The binder covered a surface of the GP-PDE domain-containing protein from Bacilli where loops bearing aromatic and methionine side chains border a polar pocket. Predicted structures and interface scores underlie every contact and outcome reported here; no affinity was measured.

Target sequence: MTKIIAHRGYALLYPENTKVAFDAAYHEHSQGFELDVHLTKDGEVVICHDDKIDRTSNGSGFIKDYTVEELKSFDFAAKFPVNDLYRHTHAEQIMTLREYFEWLDGKNIETNIELKTNVFQYEGIEKKINSLIQEFGQQESVIVSSFNHKSILRMKQENPSLLCGFLTMYGMLEPGEYCRKYGVEYYHPYHLTIDEDTILDCQKNGVQINAWTPNDAESIKKILDLQVSRIITDEPKLALQLKKEMLLTE

Starting sequence of the 63-residue minibinder: SQEAIIEAVKKLMEDGENIEALMQIMQMLHHILFVHKGAIDDDDREFLERLYNLIQAYFSRLH

Backbone model:
């Protein structure tokens, strides 16, 4: 049964990659969250999509050039508009991955961690991520994905039993065979690139599909009908409603 | 030159209007780098990997 994963939390209505966005997705009964990580100057793993803080916060510059203490001084909701559900009553500090796992304690939530290592490699980040997963007992609840496929291979070297995914935007030919060749469990395609050959090749090779990022009803229904393993979406509430409606008509 | 090709590919990324072309380039690069079984000169492989990584970095910003 397809799991609904909140892309950067409930990012449609709440500031992405923040505690309030993850909390909102949790209360909507999302089955998991997807989040993005970078490494700070002082070696902490932090949750933010961009390698710069400019787009989402009231600060500027690269995450790698700040300590965590410095980053905590910025409001990572500063550029997000208020709406009927989100009122911006206080600043949203950047979360470390450690703080995320502490907050997650006792919640039955799967986490998809996206390694953002295509621009900056962040020496040592794979080892730090694996250590945190082990510390919080999250080995069976985490998938690590990346557009940097070499980072995924390094994750597998750190922990061969860690569940990993290869992210692509292009319509990869024979993606199941490619994933199987490297011992990777998941293929994470852009949803518009999935066709019958994609599904058959992944099935043949025991590879599961986690599609991103359908956000409208038509797209979500189409991907649900394909019975992929996960849908990563900015619209977790809509996706859950459509999934429920589909199950009732079967 | 290799650098001229790198700059040309970077130019395709500037407006966000060439995503399908970049996807097609990536299909070709994926086949050459990971599917093709023949030998590739080390300098040629290094160059193609630079292009592949450049385009993957761009796609990473979209997700």
């Amino acid at each position: 049964m397809t799991k609904i994963i909140a892309h950067r939390g409930y990012a449609l209505l709440y500031p992405e990659n923040t505690k309030v966005a993850f909390d909102a997705a949790y209360h909507e009964h999302s089955q998991g969250f997807e989040l993005d990580v970078h490494l700070t100057k002082d070696g902490e793993v932090v949750i933010c999509h961009d390698d710069k803080i400019d787009r989402t916060s009231n600060g500027s510059g690269f995450i790698k050039d700040y300590t965590v203490e410095e980053l905590k001084s910025f409001d990572f909701a500063a550029k997000f508009p208020v709406n009927d559900l989100y009122r911006h009553t206080h600043a949203e500090q950047i979360m470390t991955l450690r703080e995320y796992f502490e907050w997650l304690d006792g919640k039955n939530i799967e986490t998809n961690i996206e390694l953002k290592t295509n621009v900056f490699q962040y020496e040592g980040i794979e080892k730090k991520i694996n250590s945190l997963i082990q510390e919080f007992g999250q080995q069976e609840s985490v998938i690590v994905s990346s557009f940097n496929h070499k980072s995924i291979l390094r994750m597998k070297q750190e922990n061969p039993s860690l569940l990993c995914g290869f992210l692509t935007m292009y319509g990869m030919l024979e993606p199941g065979e490619y994933c199987r060749k490297y011992g990777v469990e998941y293929y994470h395609p852009y949803h518009l690139t999935i066709d019958e050959d994609t599904i058959l090749d992944c099935q043949k090779n025991g590879v599961q599909i986690n599609a991103w990022t359908p956000n409208d009803a038509e797209s979500i229904k189409k991907i649900l009908d394909l019975q992929v393993s996960r849908i990563i979406t900015d619209e977790p509430k809509l996706a859950l409603q459509l999934k429920k409606e589909m199950l009732l008509t079967e | 030159s290799q650098e001229a090709i790198i700059e040309a590919v970077k130019k395709l990324m500037e407006d966000g209007e060439n995503i399908e072309a970049l996807m097609q380039i990536m299909q070709m690069l994926h086949h050459i780098l990971f599917v093709h079984k023949g030998a590739i000169d080390d300098d040629d492989r290094e160059f193609l990997e630079r292009l592949y990584n450049l385009i993957q970095a761009y796609f990473s910003r979209l997700h």

Initially, the binder's second helix lay along target M169, Y170, G171, M172 and Y178. Its third helix passed target K116, N118 and F147, and its terminal H63 reached target H7, R8 and W212. Each candidate carried edits to the binder and was compared with the running best.

## Candidate 1: M23E

M23E ranked worse than the starting design and was dropped. Glutamate in the second helix still lay against target Y170, as methionine had. The likely cost was placing a charge, with no compensating partner, beside an aromatic ring.

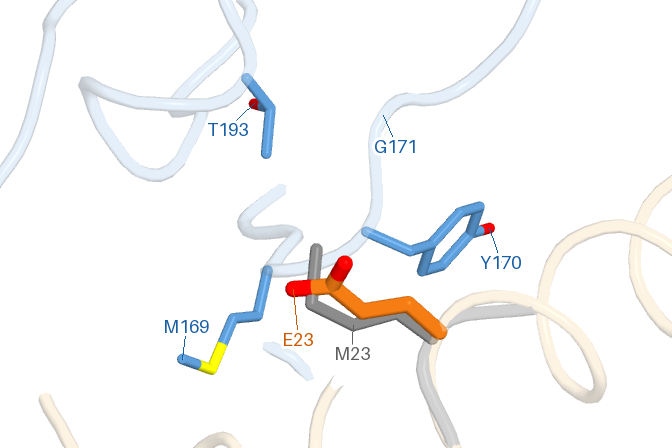
M23E near target M169, Y170 and G171, with the old side chain gray, the new one orange and target residues blue. Throughout, dashed lines are the polar contacts of just the one model drawn; a bond that most other predictions lack is treated as absent in the text.

## Candidate 2: S60V

S60V scored far below the starting design. Valine in the third helix kept the backbone hydrogen bond to target K116 and added packing against K116 and N118, but lost serine's side-chain bond to K116. A branched, nonpolar group probably fitted this polar spot poorly.

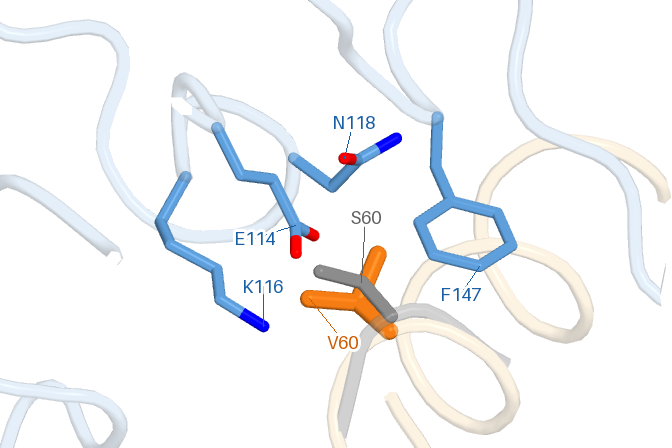
S60V with target K116, N118 and F147.

## Candidate 3: L54M

L54M ranked better and became the running best. Neither side chain at this third-helix position touched the target consistently, so the contacts did not explain the gain.

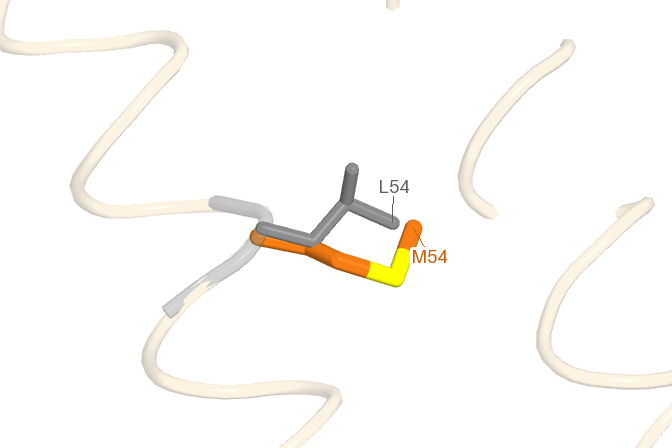
L54M, with no target residue close enough to be drawn.

## Candidate 4: M26A

With M26A, predicted affinity rose, and the edit was carried forward. Alanine still touched target Y170, while binder M23 gained contact with target M169, binder Q27 reached target L173, and binder E49 formed a salt bridge with target K150. The smaller side chain may have let the second helix settle closer.

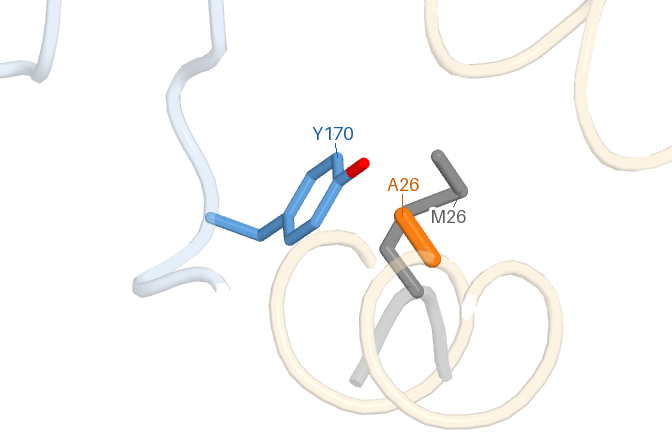
M26A beside target Y170.

## Candidate 5: A26V

A26V scored below the running best. Valine also touched target Y170, and binder H30 gained a hydrogen bond to that tyrosine, but binder I19 and Q27 lost their respective contacts with target M169 and L173. Even modest extra bulk appeared to disturb the helix's fit.

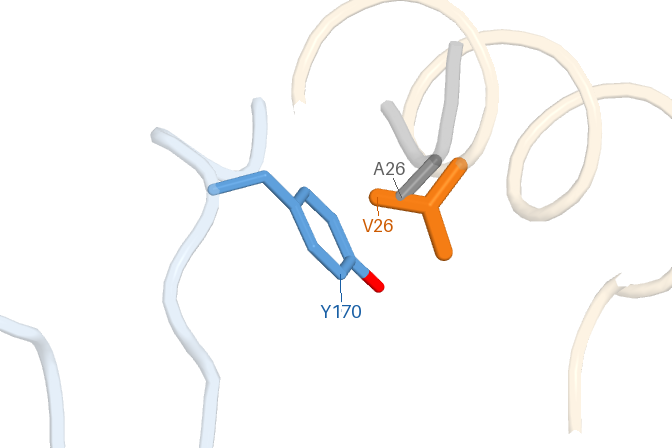
A26V beside target Y170.

## Candidate 6: Q56R

Q56R was predicted to be damaging. Arginine in the third helix preserved glutamine's hydrogen bond to the backbone of target F147 but no longer packed against that residue. Binder I19 and Q27 also lost packing, suggesting that the longer, charged side chain shifted the pose.

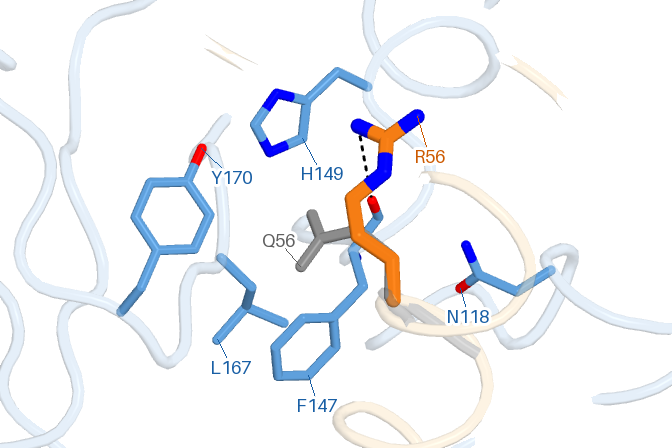
Q56R with target F147, H149 and L167.

## Candidate 7: H63V

H63V ranked worse. Valine still contacted target F147 and W212, but the hydrogen bonds to target H7 and the packing against target L167 disappeared. Histidine's polar ring probably suited this partly polar, partly aromatic pocket better.

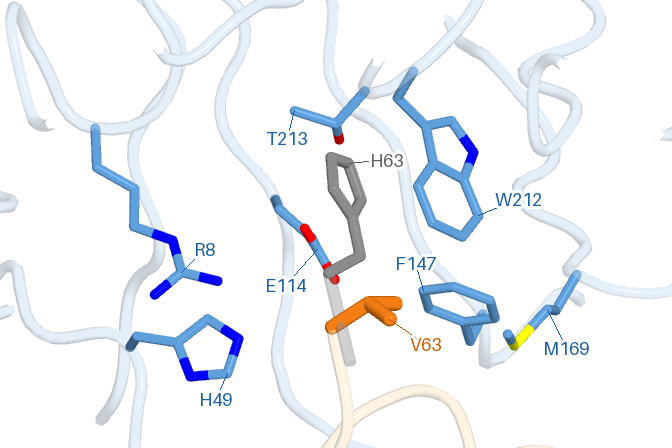
H63V with target R8, H49, F147 and W212.

## Candidate 8: Q27A

Q27A was predicted to be tolerated, ranking about level with the running best, and was not retained. Alanine still touched target Y170 but gave up contact with target L173 and a hydrogen bond to the backbone of target G171. Those contacts were either dispensable or offset by a bond gained between binder H30 and target Y170.

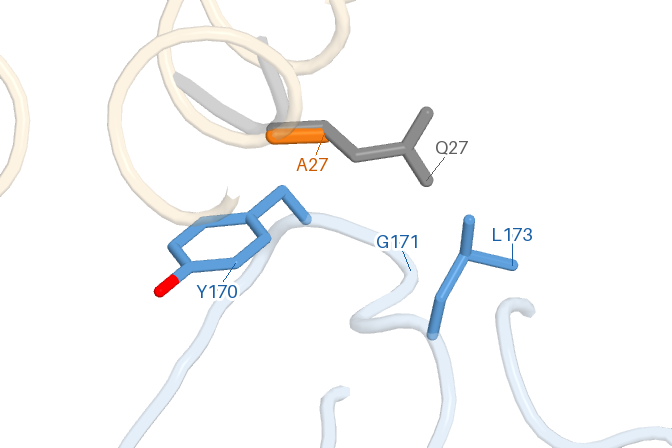
Q27A with target Y170, G171 and L173.

## Candidate 9: N53Q/S60L

After N53Q/S60L, predicted affinity fell sharply. Glutamine hydrogen-bonded to target N118, which asparagine had only grazed. Leucine pressed against target K116 and N118 and lost serine's side-chain bond to K116. The resemblance to S60V pointed to position 60, although the edits were not separated.

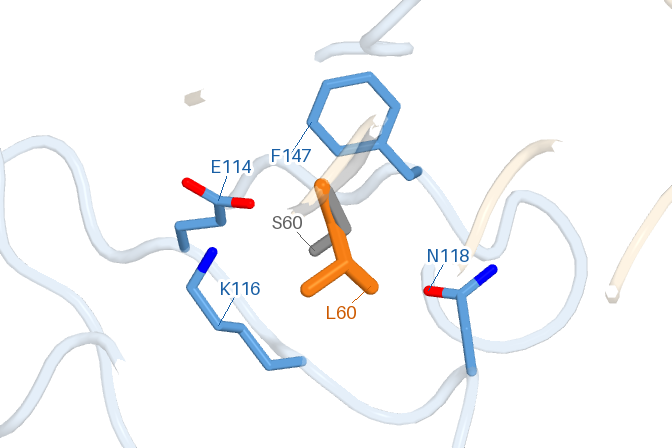
S60L with target K116, N118 and F147.

## Candidate 10: A26R

A26R scored far below the running best. Alanine had rested against target Y170, whereas the arginine variant could not be placed reliably on the target. Its contacts were therefore unknown, though crowding by a long, charged side chain was plausible.

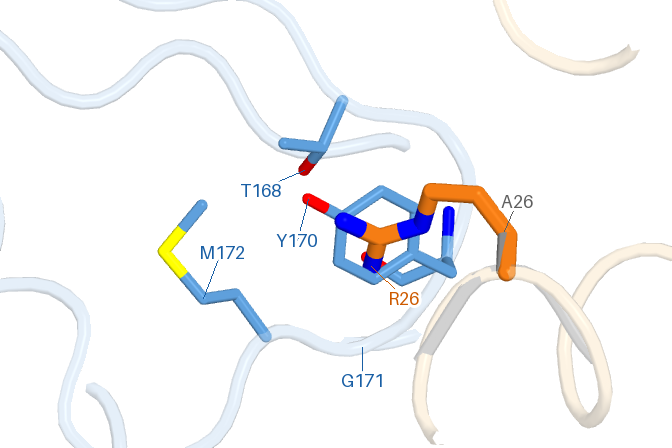
A26R laid onto the earlier design's pose, near target Y170, G171 and M172.

## Candidate 11: V35F/L62F

V35F/L62F was predicted to be advantageous and became the running best. In the second helix, F35 reached target E174, E177 and Y178, where valine had made no lasting contact. In the third, F62 kept leucine's contact with target M169 and added W212.

Broader aromatic packing may have outweighed the loss of the salt bridge from binder E49 to target K150 and the side-chain bond from binder S60 to target K116. Binder K37 also came near the like-charged target K181. Neither edit could be credited alone.

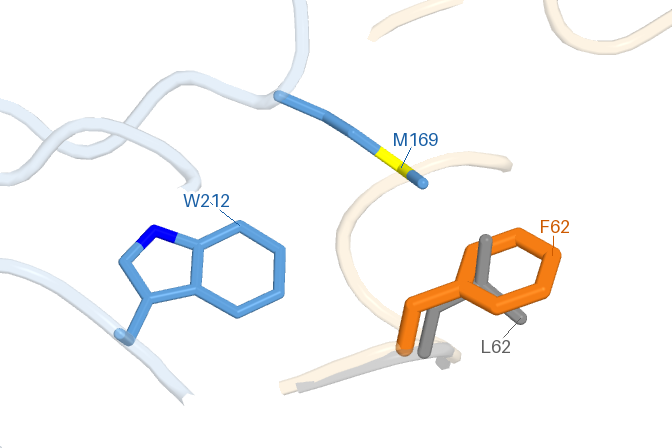
L62F with target M169 and W212.

## Candidate 12: Q56W

Q56W ranked far worse. In the running best, glutamine hydrogen-bonded to target H149 and the backbones of target F147 and L167. Tryptophan replaced these bonds with packing against target N118, F147 and N148, apparently a poor exchange at a site suited to a slim, polar amide.

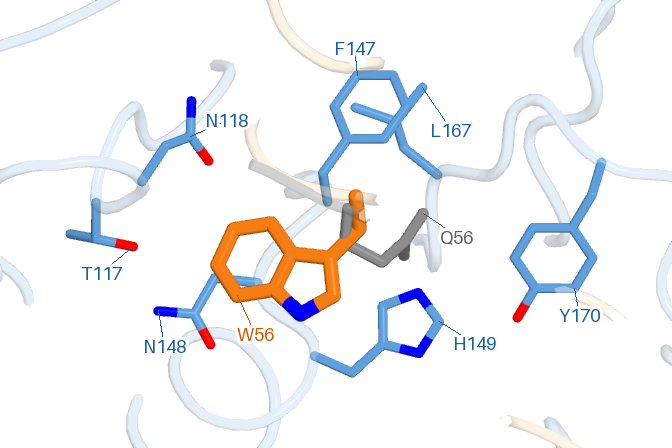
Q56W with target N118, F147, N148, H149 and L167.

## Candidate 13: I19M/M23D

I19M/M23D scored below the running best. M19 preserved the contact with target M169. D23 still touched target Y170 and gained a hydrogen bond to the backbone of target G171, but lost M169. Together with M23E, this suggested that acids suited position 23 poorly, although I19M may have contributed.

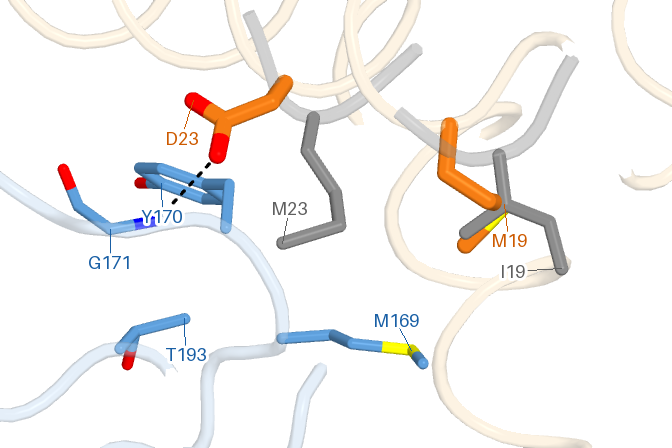
M23D and I19M with target M169, Y170 and G171.

## Candidate 14: R61Q

R61Q left predicted affinity essentially unchanged and was not adopted. Both side chains merely brushed target H49, consistent with a peripheral role for this third-helix position.

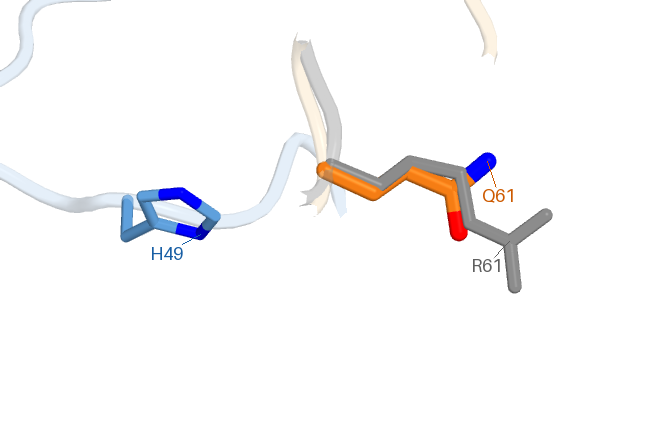
R61Q near target H49.

## Candidate 15: A57V/F62W

A57V/F62W ranked worse. V57 added target V119 to alanine's contact with N118, and W62 touched target M169 and W212, as phenylalanine had. Binder Q56 lost its bond to the backbone of target L167, so either larger side chain may have displaced the third helix.

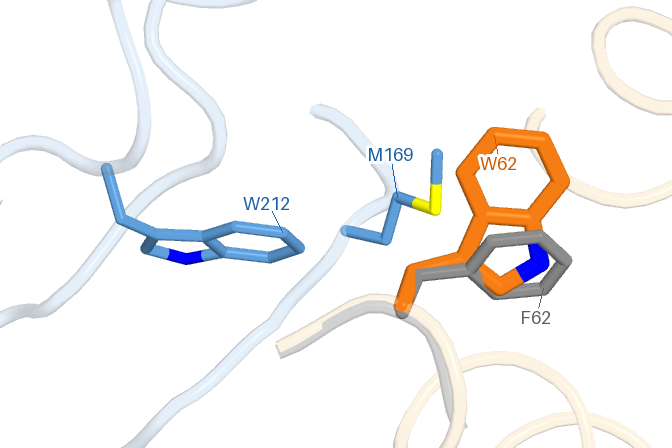
F62W with target M169 and W212.

## Candidate 16: F35I/F59W

F35I/F59W was predicted to be strongly damaging. I35 lost phenylalanine's packing against target E174, E177 and Y178, while W59 in the third helix kept the contacts with target F147, M169 and Y170. Either the missing ring at 35 or the larger one at 59 could have been responsible.

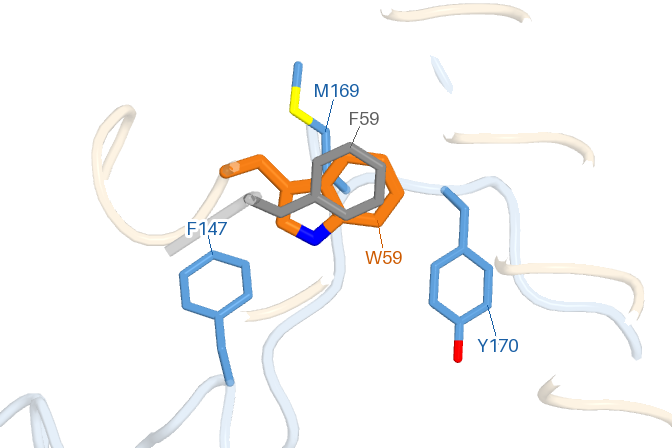
F59W with target F147, M169 and Y170.

## Candidate 17: A26Y

With A26Y, predicted affinity fell steeply. Tyrosine touched target Y170, as alanine had, but binder H30 lost its packing there and binder Q27 lost target G171 and L173. Bulk again seemed to push the second helix out of place.

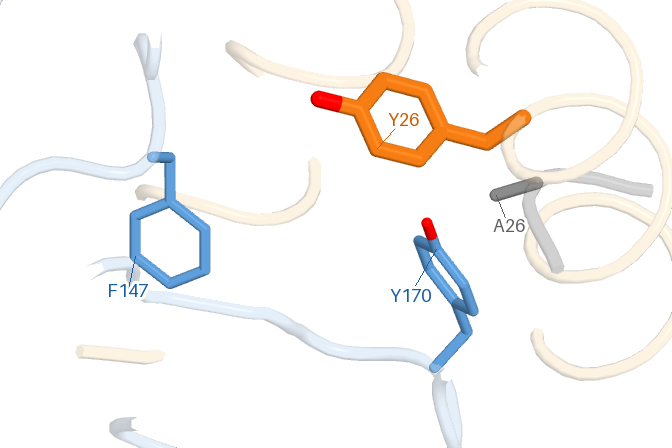
A26Y with target F147 and Y170.

## What the predictions favored

The overall best was candidate 11, carrying M26A/V35F/L54M/L62F. It ranked far better than the starting design and had a confidently predicted interface.

Final sequence: SQEAIIEAVKKLMEDGENIEALMQIAQMLHHILFFHKGAIDDDDREFLERLYNMIQAYFSRFH

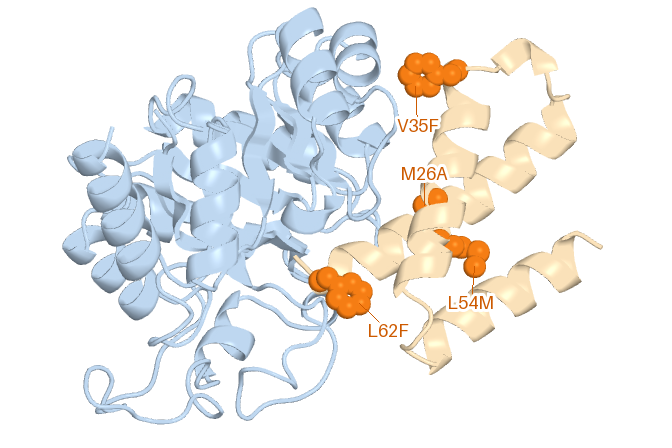
The final complex, with the target pale blue, the binder pale orange and side chains that differ from the start as orange spheres.

Around target M169 and Y170, the predictions favored close, nonpolar packing. Binder position 26 did best with alanine, and position 23 preferred methionine to an acid, with I19, H30, Y52 and F59 completing the cover. Phenylalanines at binder positions 35 and 62, favored as a pair, extended the interface to target Y178 and W212.

Around target F147, the predictions favored polar binder side chains: glutamine at 56 to bond with the target backbone, a small serine at 60 beside target K116, and histidine at 63 to reach target H7. Binder positions 27 and 61 tolerated the edits tried, and the benefit of M54 remained unexplained.

The predictions argued against anything larger than alanine at 26, acids at 23, arginine or tryptophan at 56, branched nonpolar residues at 60, and valine at 63. Tryptophan at 59 or 62 was also suspect, though each was tried only alongside another edit.